# Residue replacements in an antibody Fv against a DUF1659 protein

The target is a DUF1659 domain-containing protein from Bacillales.

Target sequence: MAAFNFDSASLKISYVTGVNEQGKAIVTSKTYRNVRDNVEASVVLSVVQAIASLSRYDFLLAEKTETETVDA

Starting Fv, numbered sequentially along each chain: VH: EVQLVQSGAEVKKPGSSVKVSCKASGGTFSDYIISWVRQAPGQGLEWMGVIFIALGVTNYAQKFQGRVTITADESTSTAYMELSSLRSEDTAVYYCARYFGPSPVLSSWGQGTLVTVSS VL: NFMLTQPHSVSESPGKTVTISCTRSSGSIGSSLVQWYQQRPGSAPTTVIYEDNKRPSGVPDRFSGSIDSSSNSASLTISGLKTEDEADYYCQSFDVKDIALVFGGGTKLTVL

Backbone model:
């Protein structure tokens, strides 16, 4: 019986940290590896909001990448 | 109110490791963002790293990368900091502090743990 | 990747006012919020100002915080000084790019 099994996940968080000479947003990103299985989007949002409360940068987006293996 | 209670003082030999615990009470532990900060005798506060407990993710100061490991055990509401390859300059008081979280107005510090590294 | 510079020590008489500065070496002081901690000898730090100018519950209103963009600095001001205010004071900011806390070197306040 085939199944997907969790292997790994990473999370990339992006913030707007400035504006260039053309008025276009400058984005800074930090990638976290070894994110645990089953992290909910609401948890990610809470963490991003806590970080934002300590800075004046705008949160732009968060991206979760998950790798799974297929077993028989 | 959130309270952080740390493990007791330790005396260590150079080259060994130390693991300091930080037990939290109050609030929801998985929501916490916990930093570890140390203070050598007569010196200022030095940030070591942070754990985002709900994510299970850590970030370390460059100076400690490769020697420090920060972990959390949700079942006991306890965070840990382990520092390996100890040297005499690692003699310091080690604090855990909850600064990041849903309510940044509630910043809590543990009482500190003295780690003495001597031959 | 920035540093926060504080005076090594300040002193003043009871009842007077002191100001402790915290100057950021690169990037704008206003790009991240500033916290201030009080540490008495043998004790853990406690927060006296957060988010530039806010006081936690129980901190008297004679403690105030401010930001000065022109000098790229934050300041902690303590009016009506009491002998119990004698402590070390640290400013702290946050480096969003590195997701890291940055502490000032600390200021010893003596109340004479």
């Amino acid at each position: 019986m085939a199944a997907f099994n969790f292997d790994s996940a990473s999370l990339k968080i992006s913030y707007v940290t400035g504006v260039n000479e053309q008025g276009k947003a400058i984005v800074t990103s930090k990638t976290y590896r070894n994110v645990r299985d089953n992290v909910e989007a609401s948890v990610v949002l809470s963490v991003v909001q806590a970080i934002a409360s300590l800075s004046r940068y705008d949160f732009l987006l968060a991206e979760k990448t998950e790798t799974e293996t297929v077993d028989a | 109110e959130v309270q952080l209670v740390q493990s007791g003082a330790e005396v260590k030999k150079p080259g060994s490791s130390v693991k300091v615990s930080c037990k939290a009470s109050g609030g929801t532990f998985s929501d916490y963002i916990i930093s570890w900060v140390r203070q050598a005798p007569g010196q200022g506060l030095e940030w070591m790293g942070v754990i985002f407990i709900a994510l299970g993710v850590t970030n370390y100061a460059q100076k400690f990368q490769g020697r420090v490991t920060i972990t959390a055990d949700e079942s006991t509401s306890t965070a840990y900091m382990e520092l390996s390859s100890l040297r005499s300059e690692d003699t310091a008081v080690y604090y855990c502090a909850r600064y990041f979280g849903p309510s940044p107005v509630l910043s809590s510090w543990g009482q500190g743990t003295l780690v003495t590294v001597s031959s | 990747n920035f540093m926060l510079t504080q005076p090594h020590s300040v002193s003043e008489s009871p009842g007077k006012t002191v100001t402790i500065s915290c100057t950021r070496s690169s990037g704008s002081i206003g790009s991240s919020l500033v916290q201030w901690y009080q540490q008495r000898p043998g004790s853990a730090p406690t927060t006296v100002i957060y988010e530039d100018n806010k006081r936690p519950s129980g901190v008297p209103d004679r403690f105030s915080g401010s930001i000065d963009s022109s000098s790229n600095s934050a300041s902690l001001t303590i009016s009506g000084l009491k002998t119990e205010d004698e402590a070390d004071y640290y400013c702290q900011s946050f480096d969003v790019k590195d997701i890291a806390l940055v502490f000032g070197g600390g200021t010893k306040l003596t109340v004479l």

Every structure and outcome here is computed, and none has been measured.

## VH S103T and VL I99Q

VH S103 in CDR-H3 has no steady target contact, while VL I99 in CDR-L3 rests against target K30, Y32 and I51. The variant scores level with the starting design, which remains the reference.

VH T103 reaches target L54 as VH Y99 loses it. VL Q99 gives up target I51 but hydrogen-bonds to Y32, so the trades may cancel.

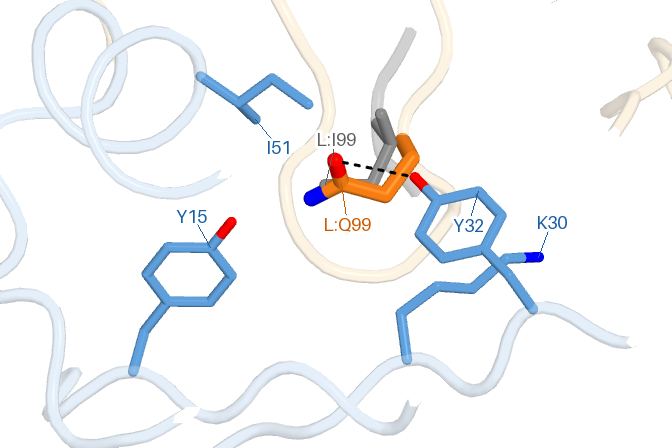
VL I99Q, with the old side chain gray, the new one orange, and target Y15, K30, Y32 and I51 blue. These views use one predicted model apiece and draw its polar contacts as dashes; a bond that most other predictions lack is treated as absent in the text.

## VL D98K

This CDR-L3 aspartate only grazes target K30. Predicted affinity falls with lysine. No reliable pose emerges, though repulsion between the two lysines is plausible.

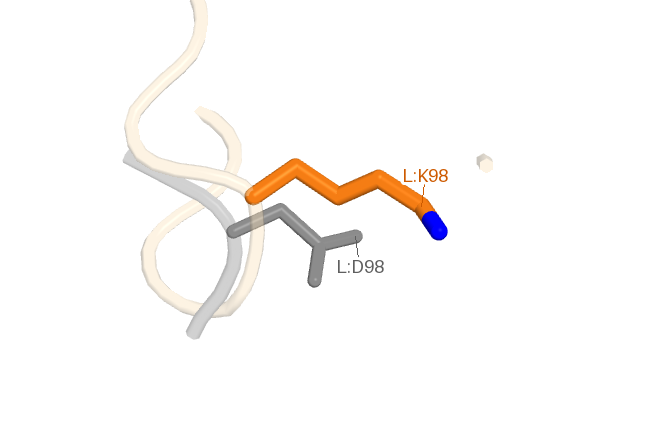
VL D98K, with no target residue near enough to draw.

## VH L55G and VL L33V/V96T

VH L55 in CDR-H2 contacts target L11, V44 and V47 and shares a backbone hydrogen bond with R36. VL L33 in CDR-L1 bonds likewise to target L54 and touches L54 and R56. VL V96 in CDR-L3 meets target Y15, S55 and Y57.

The calculation disfavors the combination and cannot place it confidently. Lost hydrophobic surface is a likely cause, but no single replacement can be blamed.

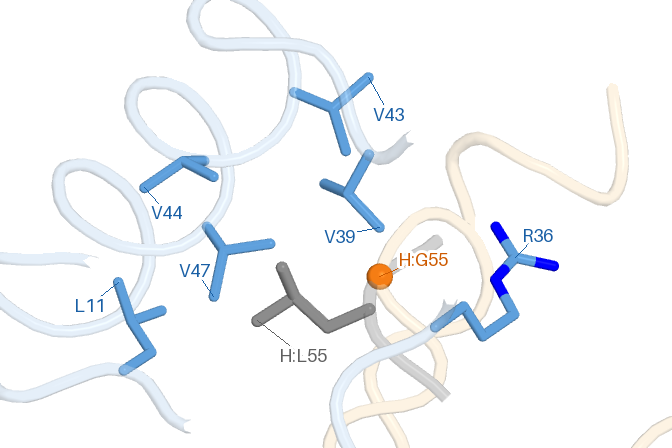
VH L55G among target L11, R36, V44 and V47.

## VL D52E

VL D52 in CDR-L2 forms a salt bridge with target R56. The glutamate variant is predicted to bind more weakly. Its pose is uncertain; since the charge is unchanged, the extra length may fit poorly in this background.

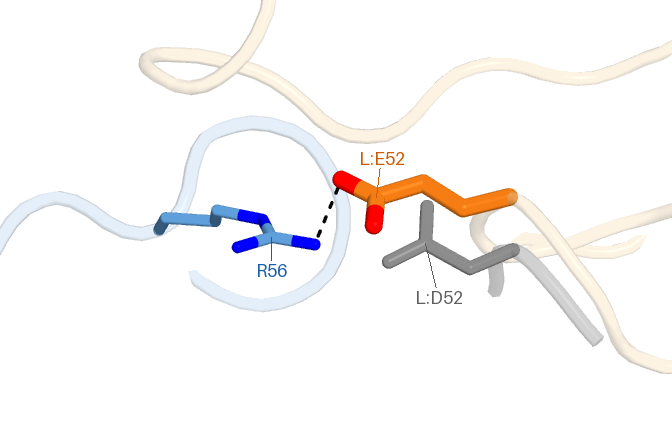
VL D52E beside target R56.

## VH A54F

The backbone of VH A54 in CDR-H2 hydrogen-bonds to target R36. Phenylalanine scores below the reference. The ring might crowd this backbone contact, though there is no dependable structure to check.

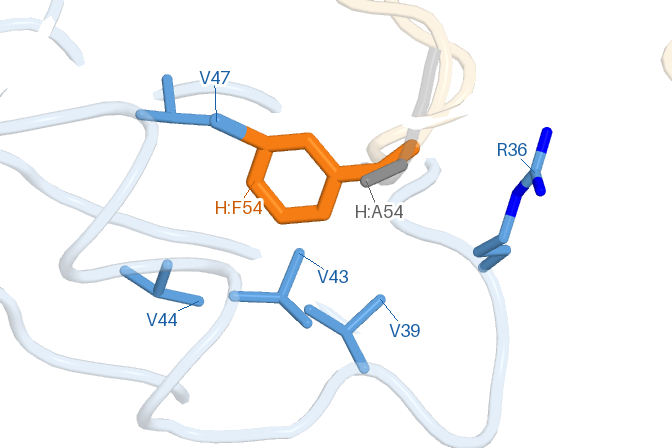
VH A54F near target R36, V39 and V43.

## VH P102H/S103T

Neither CDR-H3 residue touches the target consistently. Replacing both is predicted to be damaging. The binding mode is unresolved, and contacts do not explain the loss.

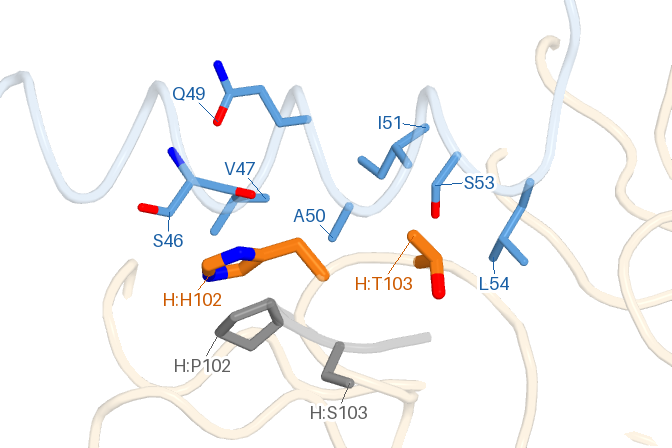
VH P102H/S103T laid onto the reference pose, near target Q49, A50, S53 and L54.

## VH F52Y and VL V96G

VH F52 in CDR-H2 lies against target Y32, V47 and I51, and VL V96 against target Y15, S55 and Y57. Predicted affinity falls for this pair.

No trustworthy pose results. A hydroxyl in a greasy site, the missing valine side chain, or both could be responsible.

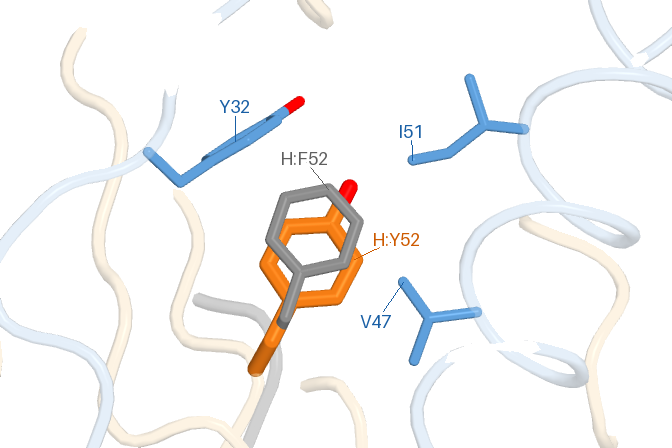
VH F52Y with target Y32, V47 and I51.

## VL V96I/K97W

VL V96 touches target Y15, S55 and Y57, and neighboring VL K97 touches target T28. The larger residues are predicted to be tolerated without gain, so the reference stands.

VL W97 covers target Y15, T17, T28 and Y57, while VL I96 loses target S55. Target K30 gains a salt bridge with VL D98 but loses VH N59 and VL I99, which may offset the added packing.

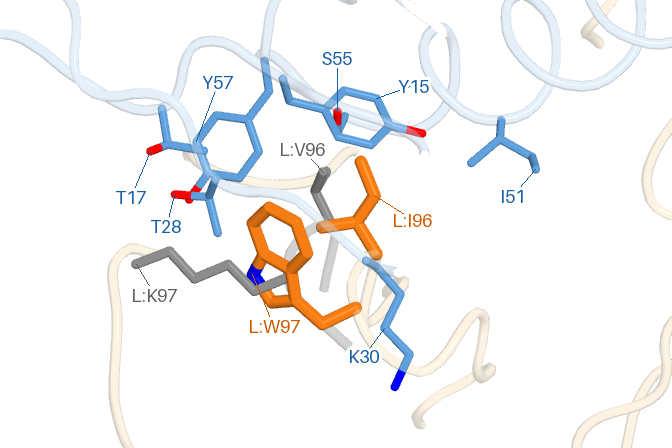
VL V96I/K97W with target Y15, T17, T28, K30 and Y57.

## VH P104G and VL D52E/I99Q

VH P104 in CDR-H3 skims target S53, VL D52 pairs with target R56, and VL I99 contacts target K30, Y32 and I51. This variant is favored by the calculation and becomes the reference.

VL E52 keeps the salt bridge, and VL Q99 again trades target I51 for a hydrogen bond to Y32. VH G104 makes only light contact, but VH P102 gains a backbone hydrogen bond to target S53. VL V96 and K97 lose target S55 and T28, respectively.

Glycine may let CDR-H3 settle against the target helix. However, no variant isolates it, and VL D52E was disfavored alone, so the credit belongs to the set.

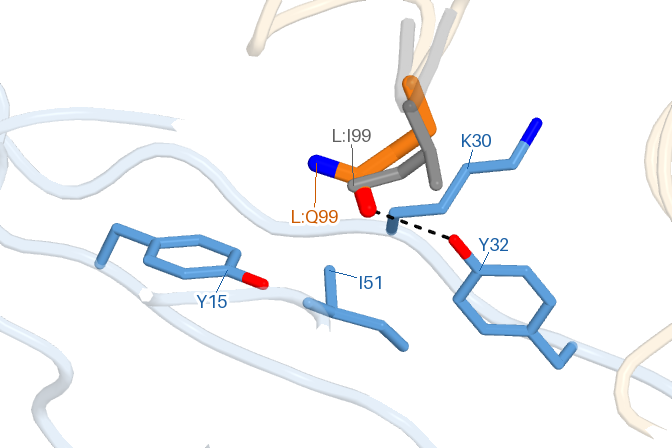
VL I99Q with target Y15, K30, Y32 and I51.

## VL V96A

In the new reference, VL V96 leans on target Y57. With alanine, the Fv is predicted to bind more weakly. The contact survives, but a lone methyl probably buries less of the ring.

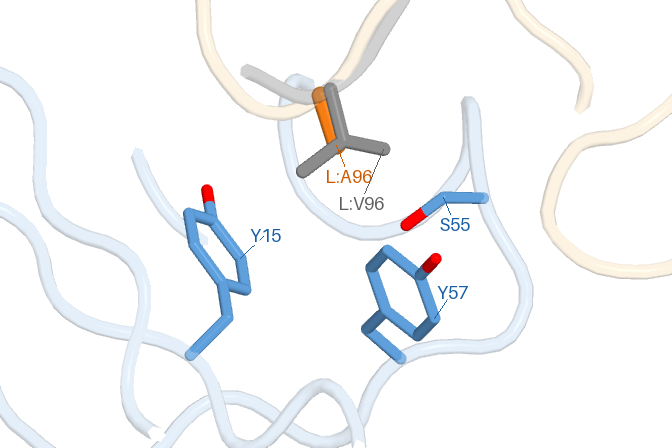
VL V96A near target Y15, S55 and Y57.

## VH G56Y/G104F

VH G56 in CDR-H2 brushes target N34, and VH G104 brushes target S53 and L54. Predicted affinity is about unchanged, and neither replacement is kept.

VH Y56 meets target R36, VH F104 meets target A50 and L54, and VH L55 adds target V39. Losing two flexible glycines may cost what this packing earns.

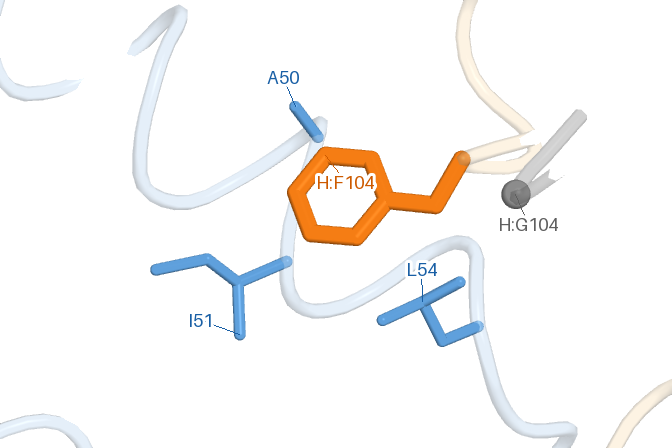
VH G104F with target A50, I51 and L54.

## VH P102H

VH P102 holds a backbone hydrogen bond to target S53. Predicted affinity rises with histidine, making this the reference.

VH H102 keeps the bond and reaches Q49 on the target helix, a plausible partner for a polar ring. VH L55 also gains target V39, and VL K97 regains target T28. The earlier loss with this histidine may reflect the accompanying VH S103T or the different background.

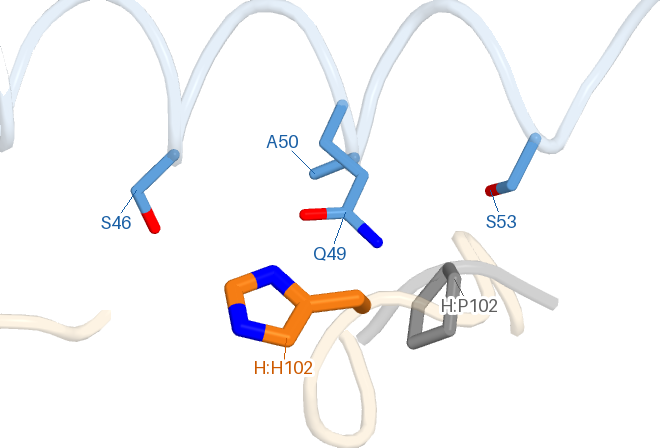
VH P102H with target S46, Q49, A50 and S53.

## VH V57A

This CDR-H2 valine sits against target Y32 and V35. Alanine scores about the same, and the reference keeps valine. VH A57 makes only glancing contact with target Y32 through V35, suggesting that the valine's packing contributes little.

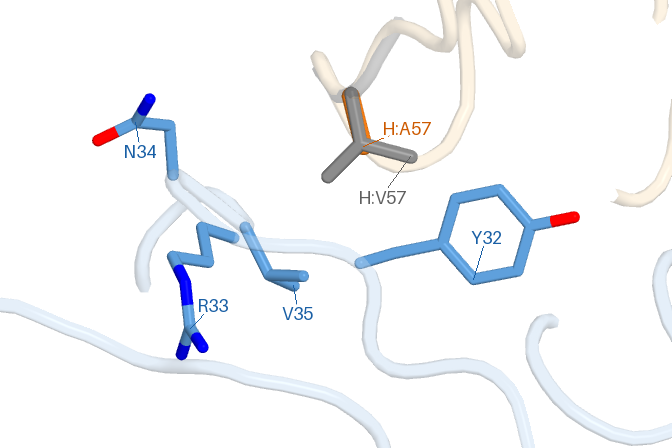
VH V57A beside target Y32, R33, N34 and V35.

## VH S103T

VH S103 now has a backbone hydrogen bond to target S53. Threonine is disfavored by the calculation. The bond persists, so the contacts leave this result unexplained.

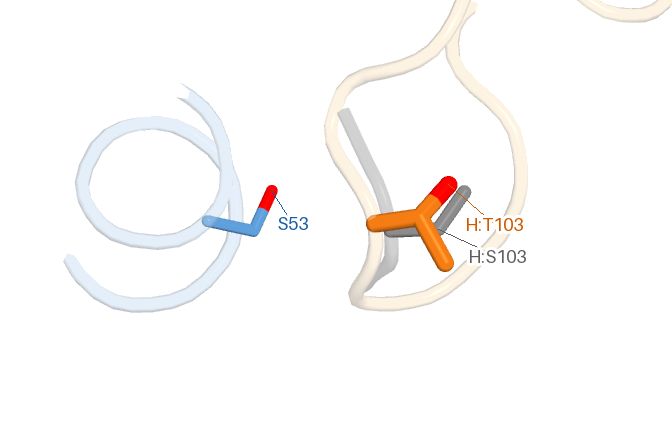
VH S103T beside target S53.

## VH L55W/V57A

VH L55 contacts target V39, V44 and V47 and bonds to the R36 backbone, while VH V57 touches target Y32 and V35. The variant is predicted to bind more tightly, and both replacements enter the reference.

VH W55 keeps the backbone bond and spans target L11, I13, Y32, V44, V47, V48 and I51. Its indole appears to fill a hydrophobic pocket between strands and helix. VH A57 again makes little contact and was neutral alone, so tryptophan probably drives the gain, although alanine could help accommodate it.

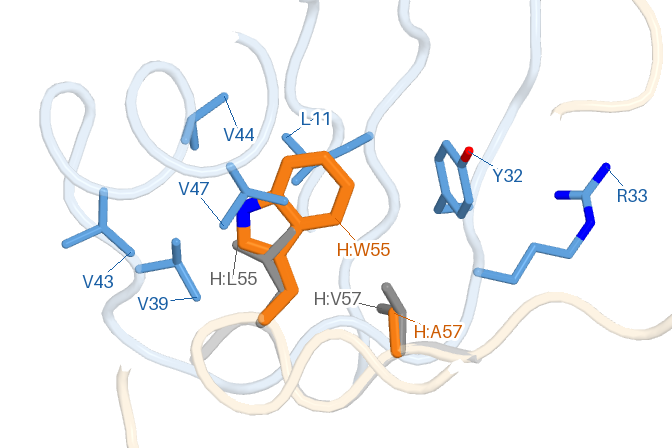
VH L55W/V57A with target L11, Y32, V44 and V47.

## VL G30R

The backbone of VL G30 in CDR-L1 hydrogen-bonds to target R56. Arginine leaves predicted affinity essentially unchanged and is not adopted. The backbone bond remains, and the two nearby positive charges seem to carry little net cost.

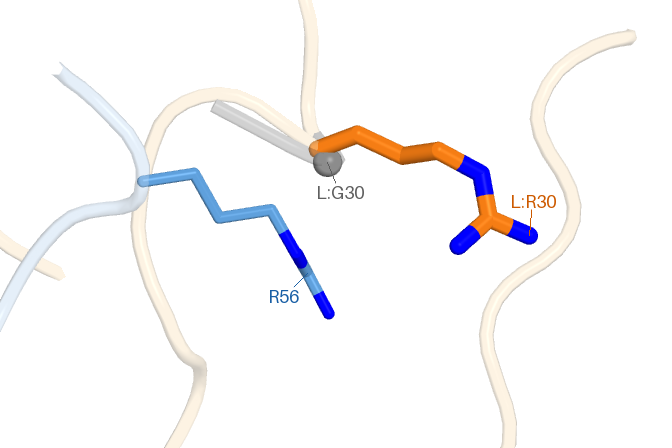
VL G30R beside target R56.

## VH W55P/S103I and VL Q99L

VH W55 occupies the hydrophobic pocket, VH S103 lightly touches target A50 and S53, and VL Q99 contacts target K30 and hydrogen-bonds to Y32. The variant scores far below the reference.

VH P55 retains the backbone bond to target R36 but packs against only V39, V43 and V47. VL L99 exchanges its hydrogen bond for contact with target I51. Backbone bonds from VH I103 to target S53 and from VH T58 to target R33 do not compensate. Emptying the pocket is a likely cause, though the three effects cannot be separated.

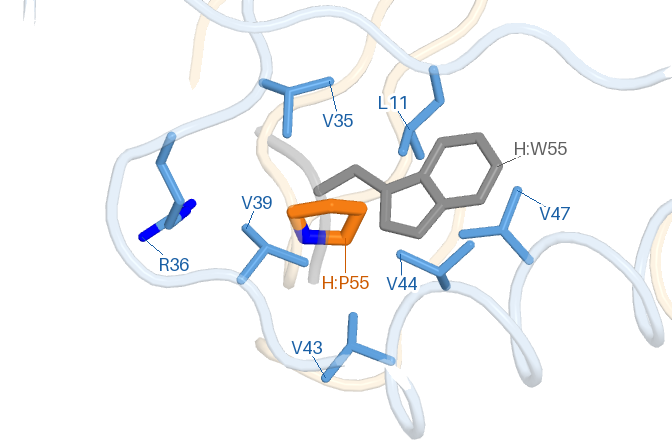
VH W55P with target L11, R36, V39, V43 and V47.

## The final design and what the target wants

The best design carries VH L55W/V57A/P102H/P104G and VL D52E/I99Q. It scores far above the start, with a confidently predicted interface.

Final Fv: VH: EVQLVQSGAEVKKPGSSVKVSCKASGGTFSDYIISWVRQAPGQGLEWMGVIFIAWGATNYAQKFQGRVTITADESTSTAYMELSSLRSEDTAVYYCARYFGHSGVLSSWGQGTLVTVSS VL: NFMLTQPHSVSESPGKTVTISCTRSSGSIGSSLVQWYQQRPGSAPTTVIYEENKRPSGVPDRFSGSIDSSSNSASLTISGLKTEDEADYYCQSFDVKDQALVFGGGTKLTVL

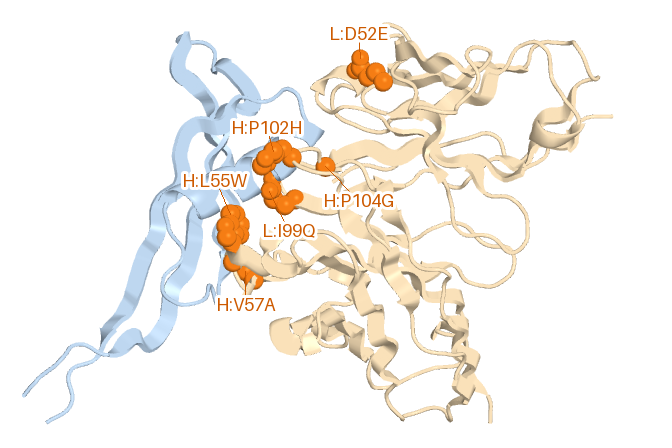
The final complex, with the target pale blue, the binder pale orange and changed side chains as orange spheres.

The predictions favor a large aromatic residue at VH 55, between the target's strands and helix. VH F52, VL F94 and VL L33 extend the hydrophobic cover over target V47, I51 and L54, and VL 96 does best with valine or isoleucine against target Y57.

Around that core, they favor polar partners: VH H102 by target Q49 and, as a set, VL Q99 at target Y32, an acidic VL 52 at target R56 and a flexible VH G104. Backbone hydrogen bonds to target R36, A50, S53, L54 and R56 complete the modelled interface.

The calculations argue against shrinking VH 55 or VL 96, and against phenylalanine at VH 54, lysine at VL 98 or threonine at VH 103. Extra aromatics at VH 56, VH 104 and VL 97 add contacts without predicted benefit in the combinations tried.